Side-chain recognition between a minibinder and a Campylobacterales FAD-binding protein

The target, an FAD-binding protein from Campylobacterales or possibly one domain of it, has the sequence: MFEKYDALIPQGVIFNLKEIEEMKILKVDMAKKLIYNNEIEVVKIGKKIHISRTELIRFLIVNTIMADETKGELE

The starting binder, a helical protein of 79 residues, has the sequence: LSPSLRAMFRFARFLKNNPKDLDAVRKGRSIVRNSEILIEDVQENPEDYSPEEGKMIISDSRTKVRVLRALLAEAKKAQ

This is the structural model for those sequences.
């Protein structure tokens, strides 16, 4: 799973929310909602909120639902 | 009570009951840091938020900071 997202996300250490939206990973408003819900960790530099590449990969891994594995406890 | 605050209070109870759990302490610190960052973002960039959204974020985030700082201080004493 890590290798999947590591191959897709551009190289870098941290990205501001606009850069993350330009990569088509998360829209700015959605990223702020995730931060408010404590679902993603951030770094604040000056007035700008950033998210680390590592945290983006972790977030995507945790939130990936495999198509053949969605039959969990709801059934 | 907002779903975010409800989730925070459930976590706060877990942290209070498990003050030596290092992963819980790290999560509590992360929630405090995120909450402080959002308060600053609303205050520094008010044009990015509706008045209602900004009020909710500041109010909820201040509650999270207040509650979890107290519990993190208690957890430090237990370690």
């Amino acid at each position: 799973m890590f290798e999947k997202y590591d191959a897709l996300i551009p190289q870098g250490v941290i990205f501001n929310l606009k850069e993350i939206e330009e990569m088509k990973i998360l829209k700015v408003d959605m990223a702020k909602k995730l931060i408010y819900n404590n679902e993603i960790e951030v770094v604040k530099i000056g007035k700008k909120i950033h998210i680390s590449r590592t945290e983006l990969i972790r977030f995507l891994i945790v939130n990936t639902i495999m198509a053949d594995e969605t039959k969990g406890e709801l059934e | 009570l907002s779903p975010s605050l409800r989730a925070m209070f459930r976590f706060a109870r877990f942290l209070k009951n498990n003050p030596k759990d290092l992963d819980a302490v790290r999560k509590g610190r992360s929630i405090v840091r995120n909450s402080e960052i959002l308060i600053e973002d609303v205050q520094e960039n008010p044009e990015d938020y509706s008045p209602e959204e900004g009020k909710m974020i500041i109010s909820d985030s201040r509650t999270k900071v207040r509650v979890l700082r107290a519990l993190l201080a208690e957890a430090k004493k237990a370690q």

The target's site comprises a helix bearing Lys32, Lys33, Ile35 and Tyr36, a loop bearing Asn38, Ile40, Glu41 and Val42, and a strand region with Lys44, Lys47, Lys48 and Ile49. The binder lays its second helix across this lysine-rich surface, while its first and third helices meet the target's Tyr36. Every structure and binding effect described here is a computational prediction, not a measurement. Each round mutates the parent, meaning the best binder so far, and is judged against it.

Round 1 makes Glu44→Ser in the binder's second helix, where the glutamate forms a salt bridge with target Lys44. Owing to this mutation, the complex is predicted to weaken, and the parent stays. The serine only grazes target Lys47. Giving up a negative charge beside a cluster of lysines is the likely cost.

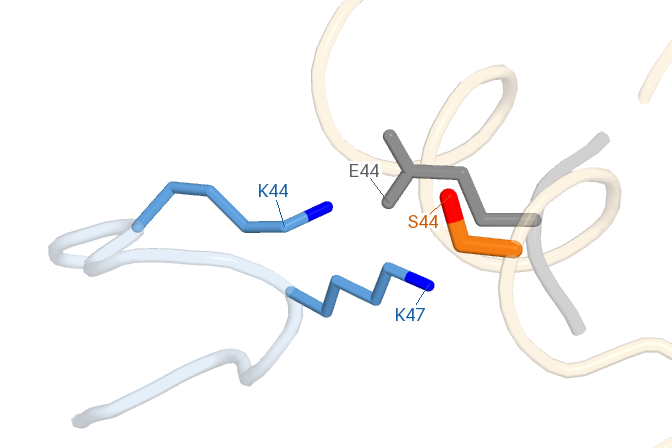
Glu44→Ser near target Lys44 and Lys47, with the old side chain in gray, the new one in orange and target residues in blue. Here and below, any dashes link polar atoms that lie close in one sampled model; the discussion ignores those that don't recur across predictions.

Round 2 makes Lys27→Arg + Ile37→Gly, both in the second helix. The lysine has no lasting contact with the target, while the isoleucine rests on target Val42, Lys44 and Ile49. If both mutations are made, the binder is expected to bind better, and this variant becomes the parent. Arg27 lies against target Asn38 and hydrogen-bonds to its backbone. Gly37 makes little contact, but the binder's Asn34 gains hydrogen bonds to the backbone of target Ile35 and Val42. The arginine may add an anchor and the glycine may let the helix settle closer, though neither can be credited alone.

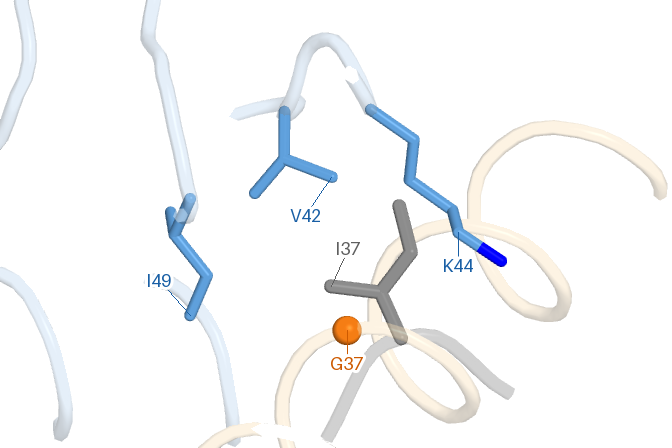
Ile37→Gly beside target Val42, Lys44 and Ile49.

Round 3 makes Arg27→Thr + Lys64→Ser. The arginine bonds to the backbone of target Asn38, and the lysine, in the third helix, to that of target Tyr36. In terms of predicted binding, the pair makes the binder far inferior to the parent and is discarded. Neither replacement keeps a steady contact, and a new salt bridge from the binder's Arg26 to target Glu41 does not compensate. Both side chains are probably too short to reach the backbone, but their shares of the loss are unknown.

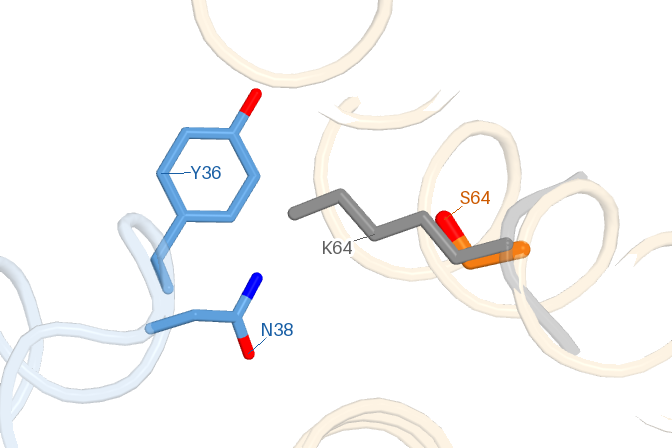
Lys64→Ser near target Tyr36 and Asn38.

Round 4 makes Ser2→Tyr in the loop at the binder's amino terminus, where the serine just brushes target Tyr36. Owing to this mutation, the modelled complex weakens greatly, so the serine stays. The tyrosine lies against target Lys33 and Tyr36. These added contacts do not explain the loss, and they show that touching more of the target need not help.

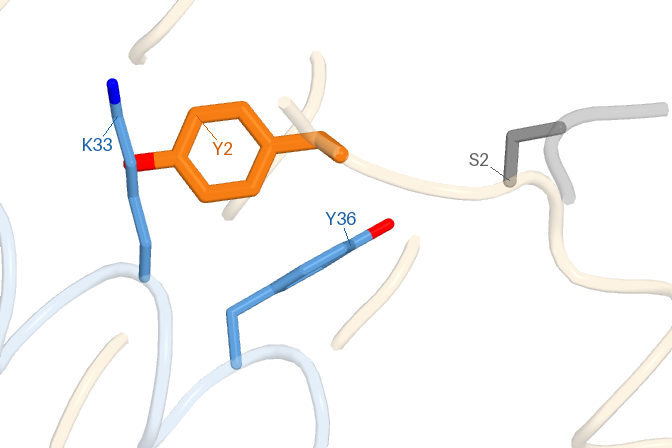
Ser2→Tyr with target Lys33 and Tyr36, the parent laid onto the variant's pose.

Round 5 makes Ile31→Leu + Asp41→Asn in the second helix. The isoleucine leans on target Asn38, and the aspartate pairs with target Lys32 while touching target Ile49. If these mutations are made, the binder is predicted to bind much worse, and the parent is kept. The variant cannot be placed reliably on the target, so its contacts are unknown. Asparagine has the size of aspartate without its charge, which makes a lost salt bridge a plausible cause, although the leucine may contribute.

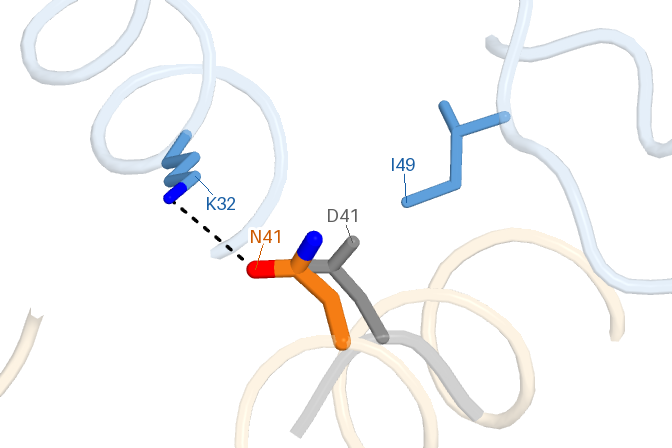
Asp41→Asn with target Lys32 and Ile49.

Round 6 makes Asn34→Gln in the middle of the second helix. The asparagine hydrogen-bonds to the backbone of target Ile35, Ile40 and Val42, and also to target Asn38. For binding the target, the mutation is predicted to leave the binder far inferior to the parent, and it is dropped. Glutamine keeps the bonds to target Asn38 and Ile40 but loses those to Ile35 and Val42, and the binder's Asp41 parts from target Lys32. The amide is the same, so the extra methylene probably carries it past the spot where the backbone groups converge.

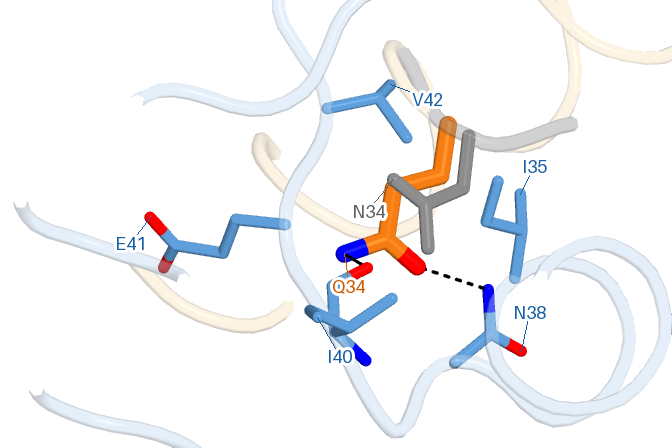
Asn34→Gln among target Ile35, Asn38, Ile40, Glu41 and Val42.

Round 7 makes Tyr49→Leu in the loop between the binder's second and third helices, where the tyrosine lies against target Lys32 and hydrogen-bonds to it. Owing to this mutation, the complex is predicted to strengthen, and the variant becomes the parent. Leucine contacts target Asp29 and Lys32. The binder's Leu38 now also meets target Lys32 and its Arg33 meets target Lys44, while its Glu40 trades a salt bridge with target Lys44 for contact with Lys47. A compact nonpolar group may fit the hydrocarbon stem of Lys32 better than a ring does.

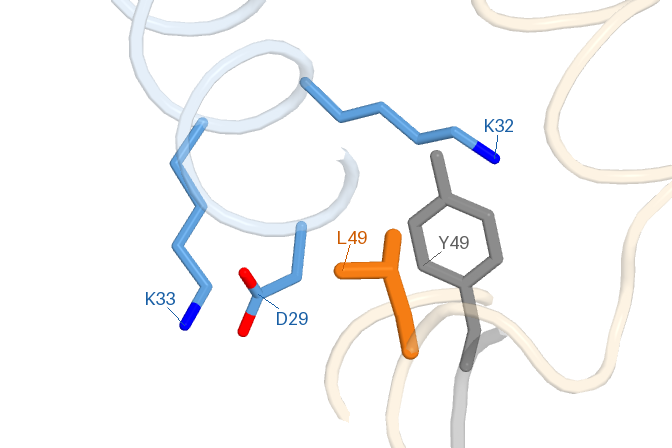
Tyr49→Leu with target Asp29, Lys32 and Lys33, the parent laid onto the variant's pose.

Round 8 makes Arg33→His in the second helix. The arginine lies along target Val42 and Lys44 and hydrogen-bonds to the backbone of Val42. If this mutation is made, the binder is expected to bind worse, so the arginine remains. Histidine touches the same residues but bonds to the backbone of target Lys44 instead. The reach and hydrogen-bonding geometry of arginine seem better matched to Val42.

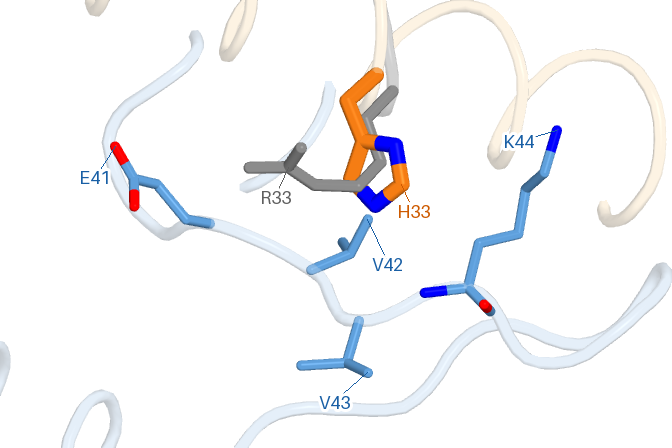
Arg33→His beside target Glu41, Val42, Val43 and Lys44.

Round 9 makes Leu38→Met + Glu44→Asp, both in the second helix. The leucine sits against target Lys32, Ile35 and Tyr36, and the glutamate by now pairs with target Lys48. In predicted binding, the pair puts the binder about on par with the parent, which is retained. Methionine keeps target Lys32 and Ile35 but not Tyr36, and aspartate finds no steady partner. Both preserve the chemical character of their positions. Unlike the serine of round 1, aspartate keeps a negative charge near the lysines, which may matter more than a particular salt bridge.

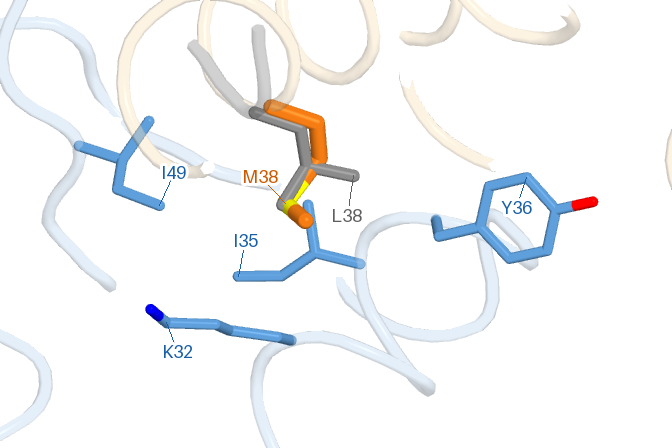
Leu38→Met with target Lys32, Ile35, Tyr36 and Ile49.

Round 10 makes Ile31→His + Leu49→Trp. The isoleucine contacts target Asn38, and the leucine target Asp29 and Lys32. Owing to these mutations, the computed complex weakens sharply, and the parent stands. Histidine adds a hydrogen bond to target Asn38, and tryptophan lies on target Lys32 and Ile49. However, the binder's Leu38 leaves target Lys32, and its Arg33 and Glu36 lose contacts with target Lys44. A bulky ring at position 49 may shift the binder, in keeping with round 7, but the histidine could also be responsible.

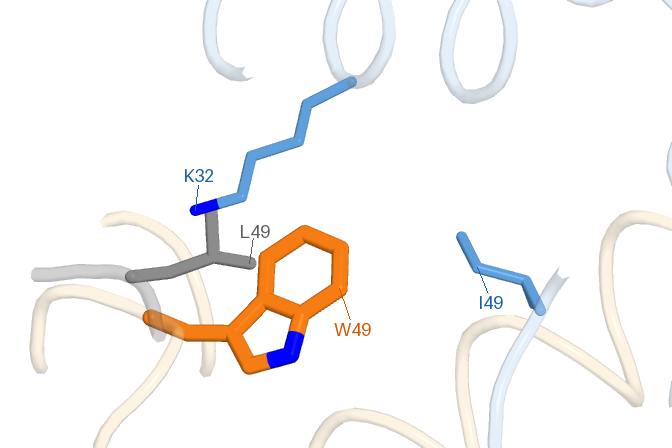
Leu49→Trp with target Lys32 and Ile49, the parent laid onto the variant's pose.

Round 11 makes Arg33→Lys + Glu36→Lys in the second helix. The arginine bonds to the backbone of target Val42, and the glutamate forms a salt bridge with target Lys44. If both are made, the binder is predicted to bind far worse, and neither is carried forward. The new lysines scarcely reach those partners. The binder's Ser30 also loses target Glu41, and its Asn34 loses the bond to target Ile35. Lysine may be a poor substitute for arginine's broad guanidinium group, and at position 36 it probably repels target Lys44.

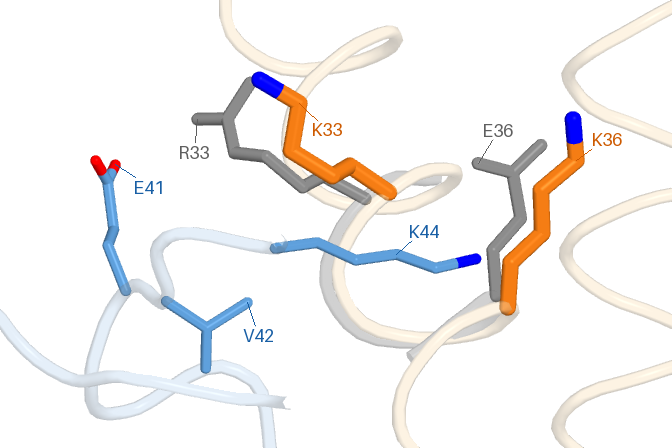
Arg33→Lys + Glu36→Lys facing target Glu41, Val42 and Lys44.

Round 12 makes Ser61→Lys in the third helix, where the serine is in faint contact with target Tyr36. As a partner for the target, the resulting binder is predicted to be far inferior to the parent and is set aside. No dependable binding arrangement emerges, so contacts offer no explanation. A long, charged side chain may crowd the binder residues that surround the tyrosine.

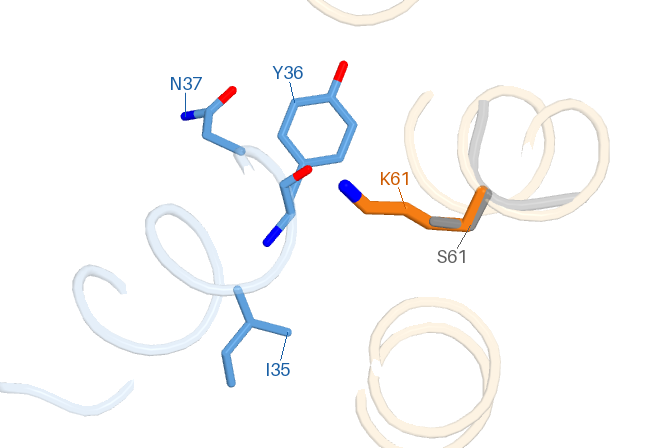
Ser61→Lys near target Ile35, Tyr36 and Asn37, the variant laid onto the parent's pose.

Round 13 makes Glu36→Ile + Glu53→Asp. The first glutamate pairs with target Lys44, and the second, in the third helix, with target Lys33. Owing to these mutations, the complex is expected to weaken greatly, and the parent is unchanged. Asp53 keeps its salt bridge, whereas Ile36 has no steady contact, and the binder's Asn34 again loses its bond to target Ile35. The missing charge at position 36 is the likelier cause, though it is not tested alone.

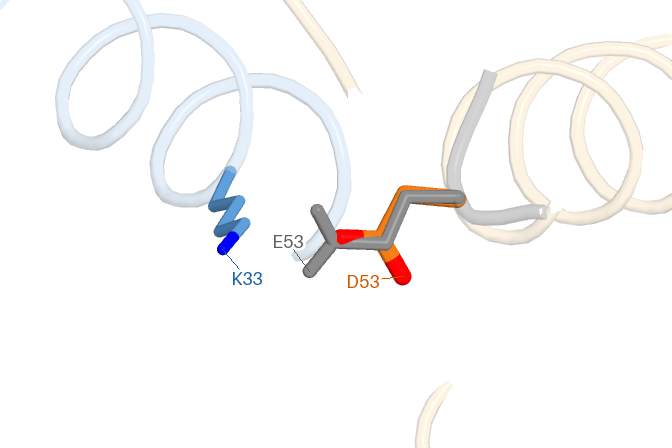
Glu53→Asp with target Lys33.

Round 14 makes Asp41→Met, replacing the second-helix residue that pairs with target Lys32 and touches target Ile49. If this mutation is made, predicted binding becomes much worse, so the aspartate stays. The variant's position on the target is uncertain. This single change shows that position 41 is sensitive in its own right, and together with the asparagine of round 5 it suggests that the charge is what matters.

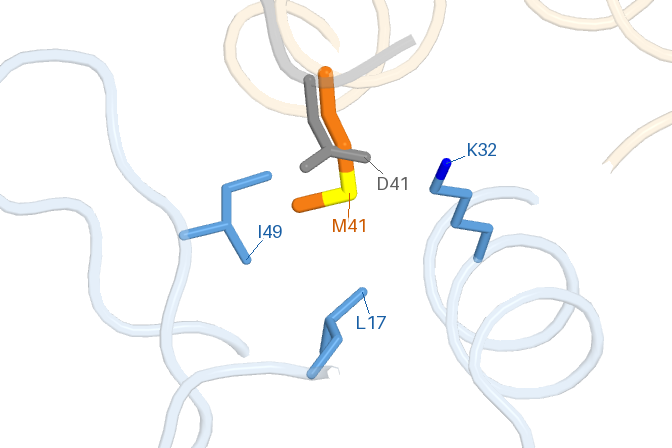
Asp41→Met with target Leu17, Lys32 and Ile49.

Round 15 makes Leu38→Trp + Leu49→Asn. Both leucines touch target Lys32, with Leu38 also on target Ile35 and Tyr36 and Leu49 on target Asp29. In terms of modelled binding, the pair makes the binder far inferior to the parent and is not kept. The prediction settles on no trustworthy placement. Tryptophan may overfill a space that accepts leucine or methionine, and asparagine may remove nonpolar cover from the lysine's stem. Either could suffice.

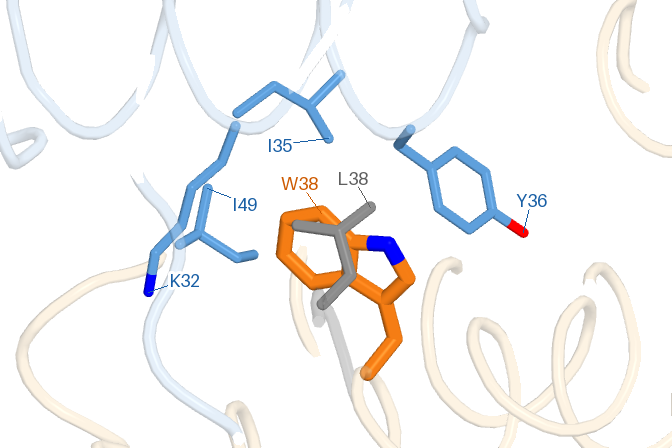
Leu38→Trp with target Lys32, Ile35, Tyr36 and Ile49.

Round 16 makes Glu36→Arg + Glu40→Ala in the second helix, where the glutamates respectively pair with target Lys44 and rest against target Lys47. Owing to these mutations, the predicted complex weakens markedly, and the parent is retained. Each replacement only skims the corresponding lysine. Removing acids and adding a base probably spoils the charge match with this positive patch.

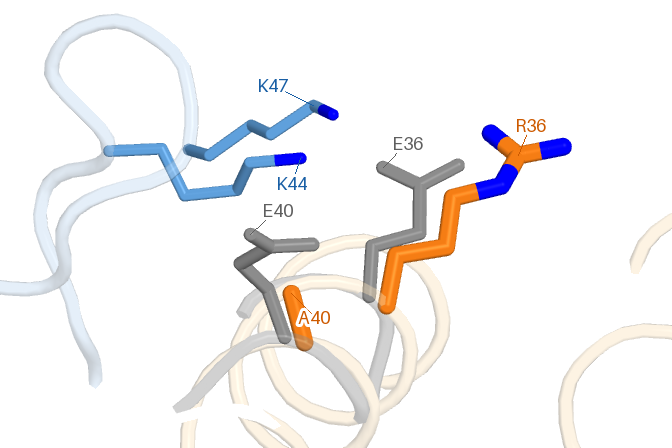
Glu36→Arg + Glu40→Ala facing target Lys44 and Lys47.

The best design overall is the variant from round 7, carrying Lys27→Arg + Ile37→Gly + Tyr49→Leu. Its interface is modelled with confidence, and it is predicted to bind far better than the starting binder. Its sequence is: LSPSLRAMFRFARFLKNNPKDLDAVRRGRSIVRNSEGLIEDVQENPEDLSPEEGKMIISDSRTKVRVLRALLAEAKKAQ

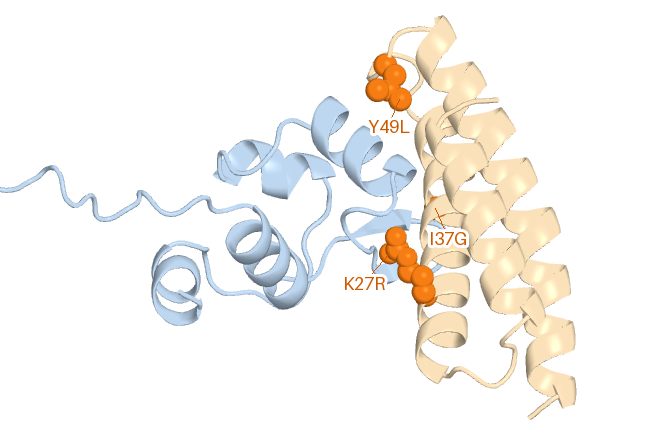
The whole final complex, with the target in pale blue, the binder in pale orange and the side chains that differ from the start as orange spheres.

The predictions favor a binder that answers the target's lysines with acids: Asp41 and Asp48 at target Lys32, Glu53 at Lys33, Glu36 at Lys44 and Glu44 near Lys48. The evidence is most direct for Asp41 and Glu44. Every variant lacking Glu36 also fares far worse, though each carries a second mutation.

They also favor hydrogen bonds to the target's backbone, made by side chains of suitable length. The binder's Asn34 is central, flanked by Arg33 at target Val42, Arg27 at target Asn38 and Lys64 at target Tyr36. Medium-sized nonpolar residues suit binder positions 38 and 49 around target Lys32, glycine is accommodated at 37, and the binder's Ser4, Met56, Ile57 and Asp60 enclose target Tyr36.

The predictions disfavor neutral or positive replacements for the acids facing the lysines, a longer amide at binder position 34, and histidine at 33. They also argue against tyrosine at 2 or lysine at 61, where small serines border target Tyr36, and, less certainly, against tryptophan at 38 or 49.